Mutations in a minibinder against bacterial shikimate kinase

Target, bacterial shikimate kinase: MGAIHLLLGPVGAGKSTLAQRLCEAHGAVAFDLDDWMVRLFAPDRPAAPDALVPWYTERAERCVEMIWVVAQDVGRTGTDVVLELGLVRALPRRAFLAQLDRSPFDVTLHLVDAPRERRRERVARRNATRGSTFSMAVSPEVFEMASDLWEPPTQRELAGRRVVHVDNGAER

Starting design, a 70-residue minibinder: SDSLLLDKVFVQQLTDMALIKAEIASGNDTPEVREALTKAIDSMKSLIKRAPGYSFVNKIVDELEEFLKS

Predicted starting complex, target first:
């Protein structure tokens, strides 16, 4: 069976670049929850503010469930899988890791990080140049808010797991 | 798509606060868990200042602050 590569890290740390490199190096198939949410549901965003939370939550959960079904089918062919699921908070991340632990797949966690100032610069540069998905631009305000939400895994969370640390602090 | 990424930020924080509240309500009611909820509320207030179009979330914040008085 193929290996599962779970990418974790704050906004702008270089997770999408690593996903591309893993696909090139291993013939892996990548799944990006944000990309699925935008492609499937952005046109249907409700106008009423109090509808947004249940609307977003339900759709994100359904996307993760479907991504996991497809990822398992891919892994059973011997093909590696890359998962970029936006697991920035510890409790939802712990729940997903428990699901992976019940699976037959070998899992590697990739902790992708860089200093906040470097991440800010990288996001700003991507917004100023034409990227592969320009509709995924992250405004300076959203960058700061998303960065504030990043809850790094503790040593207890990582204990007994295969972990690769990817330090992108020198990348521009 | 920027609004959808902003929606994600608020949903993630609201979900986190709801989980902490549920821990208190289920009996894991310690000063440490209550402080975690207080800190999460303060973080949400900061998010609202950066995104005034989400000021409707203040009602949820007020309800959580009232819950912490109990």
């Amino acid at each position: 069976m193929g290996a599962i590569h779970l990418l974790l890290g704050p906004v702008g740390a270089g997770k999408s670049t690593l996903a591309q490199r893993l696909c090139e190096a291993h013939g892996a198939v990548a799944f990006d929850l944000d990309d699925w949410m935008v492609r499937l549901f952005a046109p249907d965003r409700p106008a009423a503010p109090d509808a947004l939370v249940p609307w977003y939550t339900e759709r994100a959960e359904r996307c993760v469930e479907m991504i996991w079904v497809v990822a398992q089918d891919v892994g059973r062919t011997g093909t590696d899988v890359v998962l970029e699921l936006g697991l920035v908070r510890a409790l939802p991340r712990r729940a997903f890791l428990a699901q992976l632990d019940r699976s037959p797949f070998d899992v590697t966690l990739h902790l992708v990080d860089a200093p906040r100032e470097r991440r800010r610069e990288r996001v700003a540069r991507r917004n100023a140049t034409r990227g592969s998905t320009f509709s995924m631009a992250v405004s300076p305000e959203v960058f700061e808010m998303a960065s504030d939400l990043w809850e790094p895994p503790t040593q207890r969370e990582l204990a007994g797991r295969r972990v690769v640390h990817v330090d992108n602090g020198a990348e521009r | 798509s920027d609004s959808l990424l902003l929606d994600k930020v608020f949903v993630q924080q609201l979900t986190d606060m709801a989980l902490i509240k549920a821990e208190i309500a289920s009996g894991n009611d310690t000063p440490e868990v209550r402080e975690a909820l207080t800190k999460a509320i303060d973080s949400m207030k900061s998010l609202i200042k950066r995104a005034p179009g989400y000021s409707f979330v203040n009602k949820i914040v007020d309800e959580l602050e009232e819950f912490l008085k109990s």

The site on the target had two largely hydrophobic surfaces, one around Val53 and Tyr56 and the other around Val142, Met145 and Leu149, with the charged Asp34, Arg45, Arg89 and Asp148 nearby. The binder met both mainly through its first helix. All structures were computed, and every binding outcome was inferred from them rather than measured.

As a result of Leu14Ile, in the binder's first helix, predicted affinity was neither gained nor lost. Both isomers rested against target Val53, suggesting that this contact tolerated either branching pattern. Leu14 was retained.

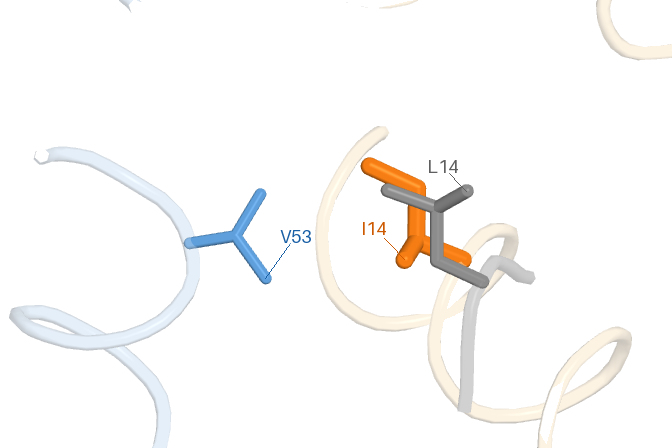
Leu14Ile beside target Val53, with the old side chain in gray, the new one in orange and target residues in blue. These views use one predicted model apiece and draw its polar contacts as dashes; the text goes by what most predictions agree on, which may be fewer bonds.

Predicted binding after Ser43Leu, in the second helix, was far better than that of the starting design. Serine had made no consistent contact, whereas leucine packed against target Asp148 and Leu149, probably extending the hydrophobic interface. Among other shifts, binder Gln12 also reached target Leu149, and binder Arg50 formed a salt bridge with target Glu141. The mutation was carried forward.

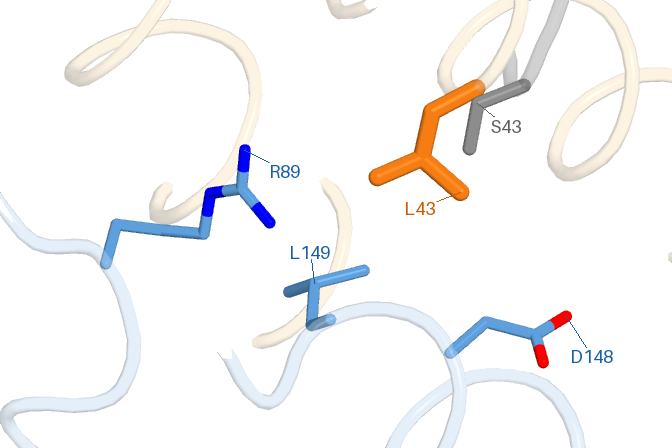
Ser43Leu with target Arg89, Asp148 and Leu149.

The variant combining Ser3Asp and Leu5Ala, early in the first helix, was predicted to be beneficial. Aspartate kept serine's contact with target Arg45 and added a salt bridge to it, while alanine touched target Met136 in place of leucine's partners, Val138 and Val142. The new charge pair was a plausible cause, but neither mutation was tested alone. Both were kept.

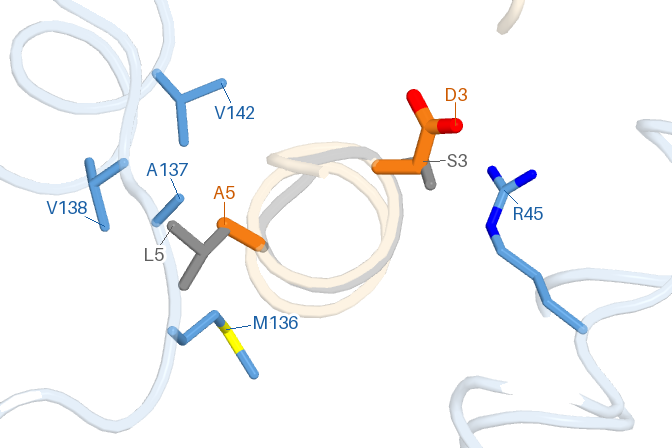
Ser3Asp and Leu5Ala with target Arg45, Met136, Val138 and Val142.

The Leu43Trp substitution reduced predicted affinity. Tryptophan still touched target Asp148 but no longer Leu149, and binder Gln13 lost its hydrogen bond to target Arg89. The bulky indole probably fitted poorly where leucine had sat and disturbed its neighbors. Leu43 stayed.

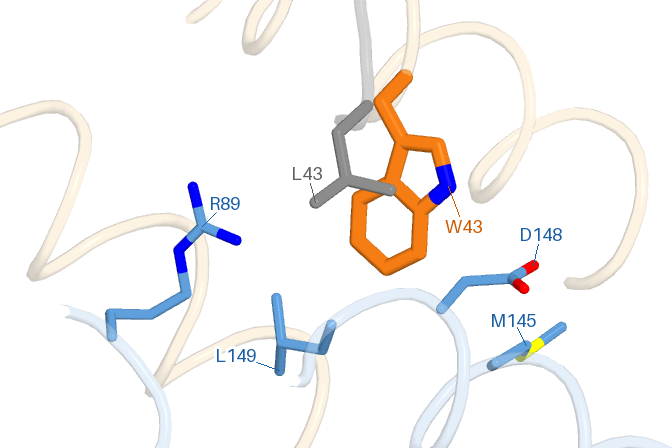
Leu43Trp with target Arg89, Met145, Asp148 and Leu149.

Modelled engagement of the target by the Leu19Met variant persisted unchanged. At this position late in the first helix, methionine covered target Leu91 and Pro92 as leucine had, consistent with their similar size and nonpolar character. The mutation was not adopted.

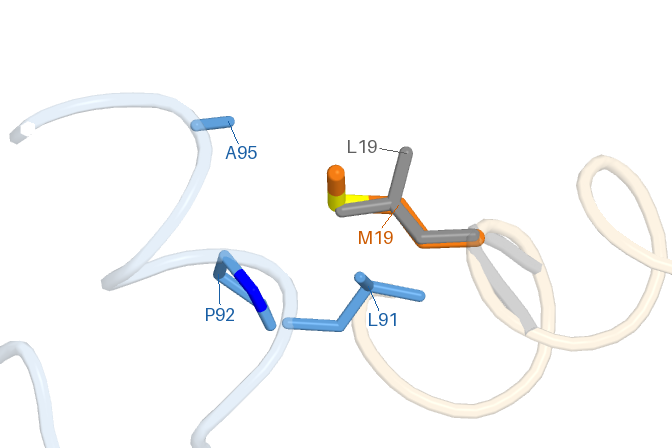
Leu19Met with target Leu91, Pro92 and Ala95.

Asp16Asn, in the first helix, brought neither a gain nor a loss of predicted affinity. Asparagine preserved the packing against target Arg89 and Pro92, but removed both a salt bridge to Arg89 and a negative charge close to target Glu151. The lost attraction and the relieved repulsion may have cancelled out. Asp16 remained.

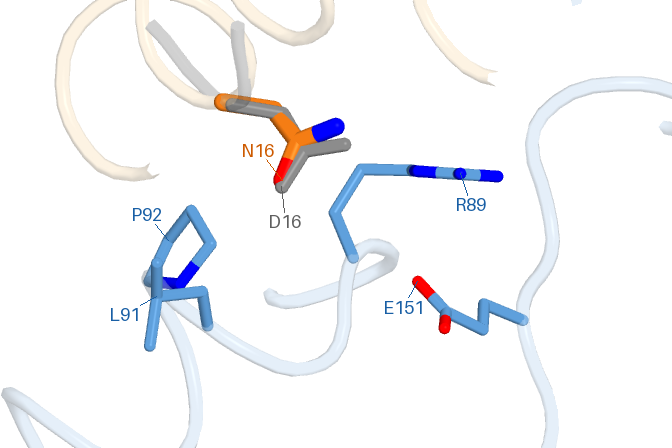
Asp16Asn with target Arg89, Pro92 and Glu151.

Computed binding after Gln13Lys was worse than that of the best design so far. This first-helix glutamine had formed a hydrogen bond with target Arg89. Lysine reached target Leu149 but replaced that bond with a positive charge near the arginine, a likely source of repulsion. The variant was set aside.

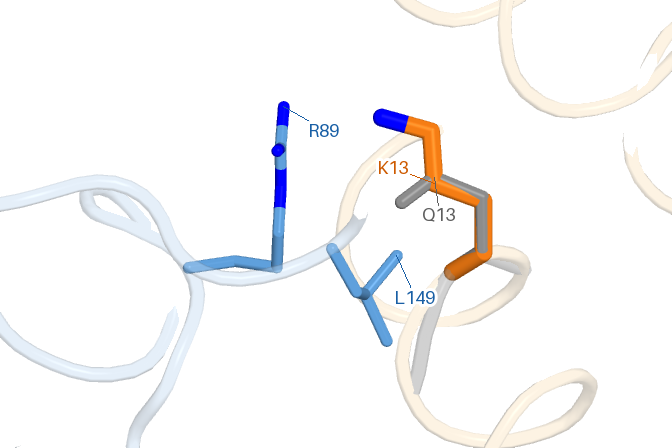
Gln13Lys with target Arg89 and Leu149.

For the Phe10Trp variant, the predicted effect was detrimental. Both rings lay against target Met145 from the middle of the first helix. Some packing was added elsewhere, but binder Asp2 lost its hydrogen bond to target Ser139. The larger ring may have shifted the helix, although the contacts gave no clear explanation. Phe10 was kept.

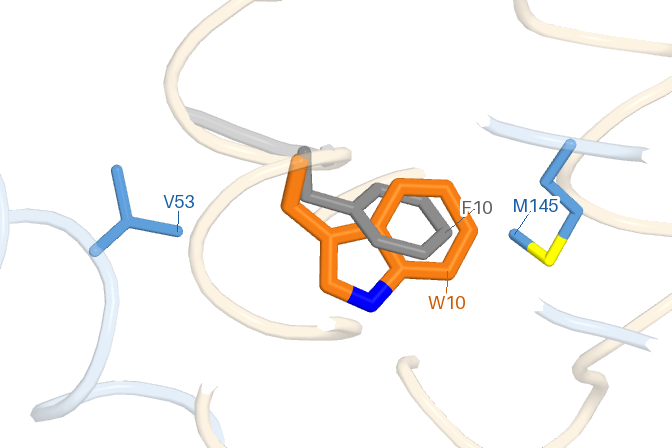
Phe10Trp with target Val53 and Met145.

The Leu19Tyr substitution was neutral with respect to predicted affinity. Tyrosine maintained the contacts with target Leu91 and Pro92 and extended to Ala95, while binder Thr15 also met target Pro92. Together with the methionine result, this suggested a patch that accepted several large side chains without rewarding extra coverage. Leucine again stayed.

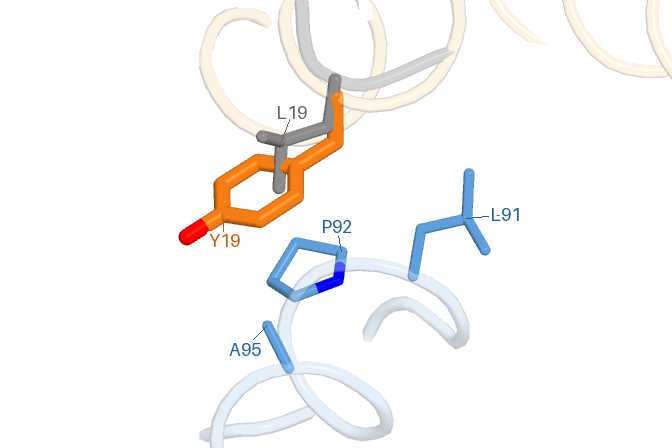
Leu19Tyr with target Leu91, Pro92 and Ala95.

Predicted engagement by the Val11Met variant held steady. In the first helix, valine had touched target Val53, Tyr56 and Thr57, and methionine kept only the last two. Binder Phe10 and Tyr54 picked up contact with target Val53, perhaps compensating. The mutation was not carried forward.

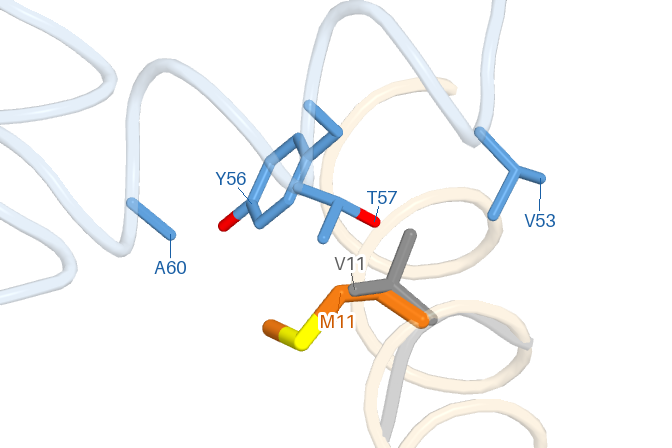
Val11Met with target Val53, Tyr56, Thr57 and Ala60.

As a result of Leu4Trp and Leu43Ile together, predicted affinity declined. Near the start of the first helix, tryptophan kept all of leucine's partners and added target Met37, Phe41 and Arg45. Isoleucine, however, only grazed target Arg89 and Leu149, whereas leucine had packed against Asp148 and Leu149. The hydrogen bonds from binder Asp2 and Gln13 also disappeared. Crowding at position 4, looser packing at position 43, or both could have been responsible, and neither mutation was kept.

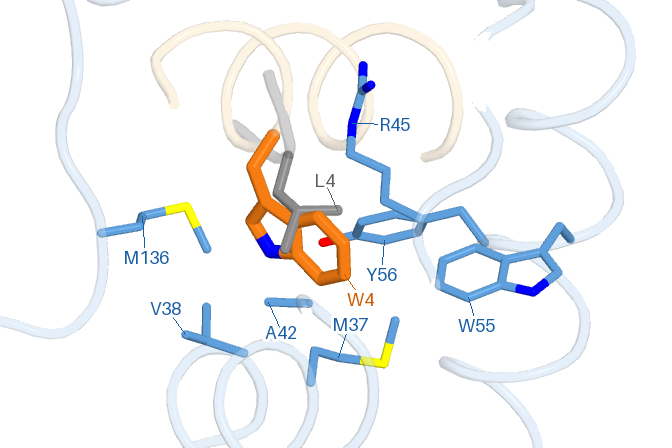
Leu4Trp with target Met37, Val38, Ala42, Arg45, Trp55, Tyr56 and Met136.

Predicted binding after Val9Ile was on par with that of the best design so far. Either side chain projected from the first helix onto target Met145, Ala146 and Leu149, so the extra carbon found no new partner. Val9 was retained.

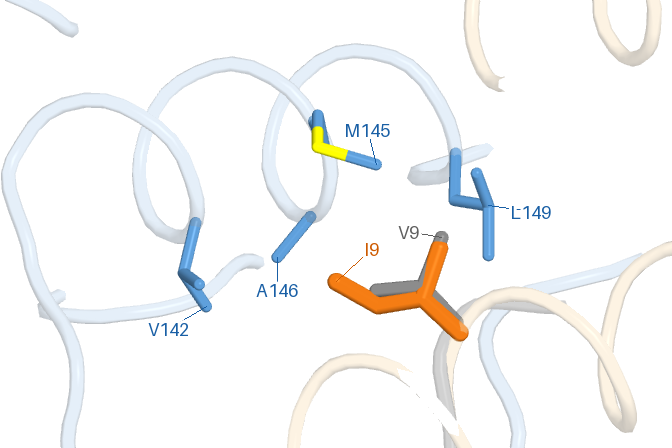
Val9Ile with target Val142, Met145, Ala146 and Leu149.

The Gln12Glu mutation, also in the first helix, was computed to be inconsequential. Glutamate stayed against target Leu149 but, lacking an amide donor, lost the hydrogen bond to the backbone of target Gly86. That bond apparently contributed little on balance. Gln12 remained.

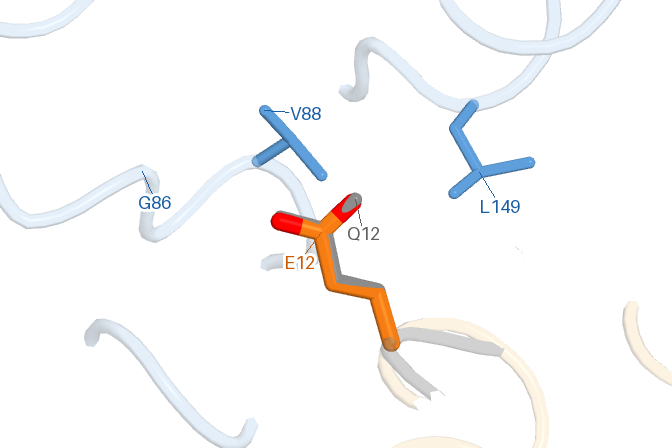
Gln12Glu with target Gly86, Val88 and Leu149.

The paired Leu19Met and Arg50Lys substitutions were neutral for predicted affinity. Methionine again matched leucine's contacts with target Leu91 and Pro92. In the second helix, lysine touched target Met145 as arginine had, but formed its salt bridge with target Asp148 instead of Glu141. One acidic partner seemed to stand in for the other, and neither mutation was adopted.

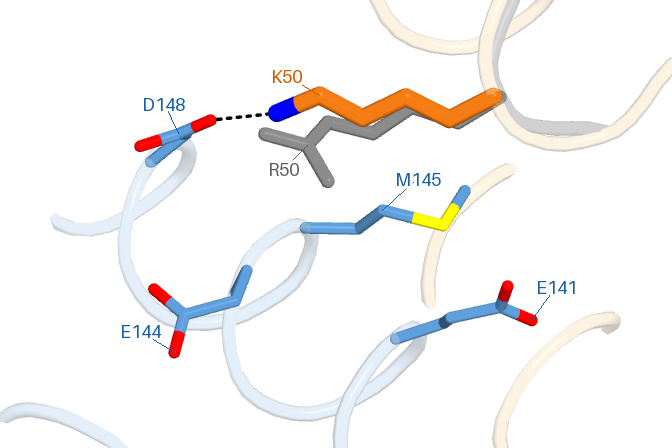
Arg50Lys with target Glu141, Glu144, Met145 and Asp148.

Modelled engagement of the target by the Asp7Ala variant intensified. This first-helix aspartate had formed a salt bridge with target Arg45 and touched Tyr56, whereas alanine settled against target Leu52. Binder Tyr54 gained packing against target Pro49 and Val53, though binder Leu4 and Leu14 lost contacts. With binder Asp3 already paired to target Arg45, a second carboxylate among nonpolar residues may have cost more in lost hydration than its salt bridge returned. The mutation was kept.

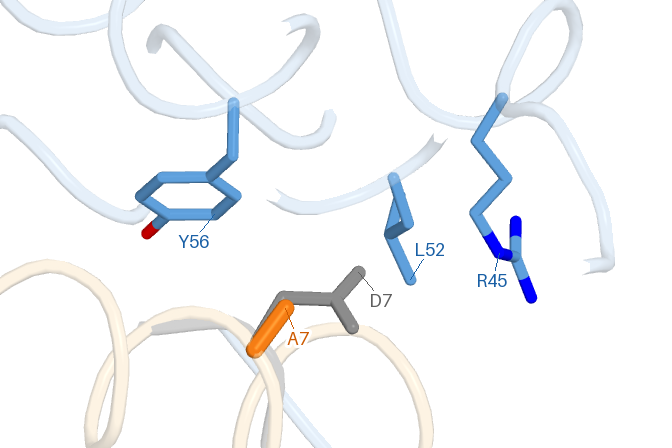
Asp7Ala with target Arg45, Leu52 and Tyr56.

The best design overall carried Ser3Asp, Leu5Ala, Asp7Ala and Ser43Leu. It was predicted to bind far better than the starting design, and its interface was modelled with confidence.

Final design: SDDLALAKVFVQQLTDMALIKAEIASGNDTPEVREALTKAIDLMKSLIKRAPGYSFVNKIVDELEEFLKS

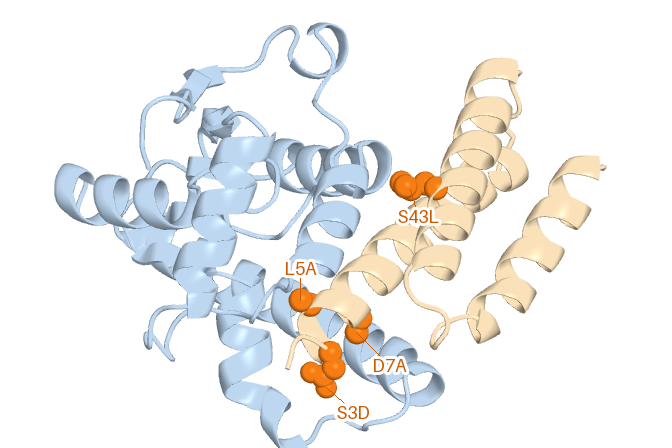
The final complex, with the target in pale blue, the binder in pale orange and the side chains that differ from the start as orange spheres.

Overall, the predictions favored a binder with a nonpolar first-helix face, with Leu4 and Val11 against target Tyr56 and Leu6, Val9 and Phe10 against target Met145. The largest gain came from extending that face with leucine at binder position 43, over target Asp148 and Leu149. Alanine was preferred to aspartate at binder position 7, and Asp3 and Ala5 were favored as a pair. Among polar contacts, every variant that fared worse had lost a hydrogen bond either from binder Gln13 to target Arg89 or from binder Asp2 to target Ser139, which suggested that both were worth preserving.

Binder positions 9, 11, 14 and 19 tolerated the other largely hydrophobic side chains tried, and positions 12, 16 and 50 tolerated close polar relatives, all without benefit. The predictions disfavored tryptophan at binder position 10 or 43, the combination of Trp4 with Ile43, and a positively charged lysine at position 13 beside target Arg89.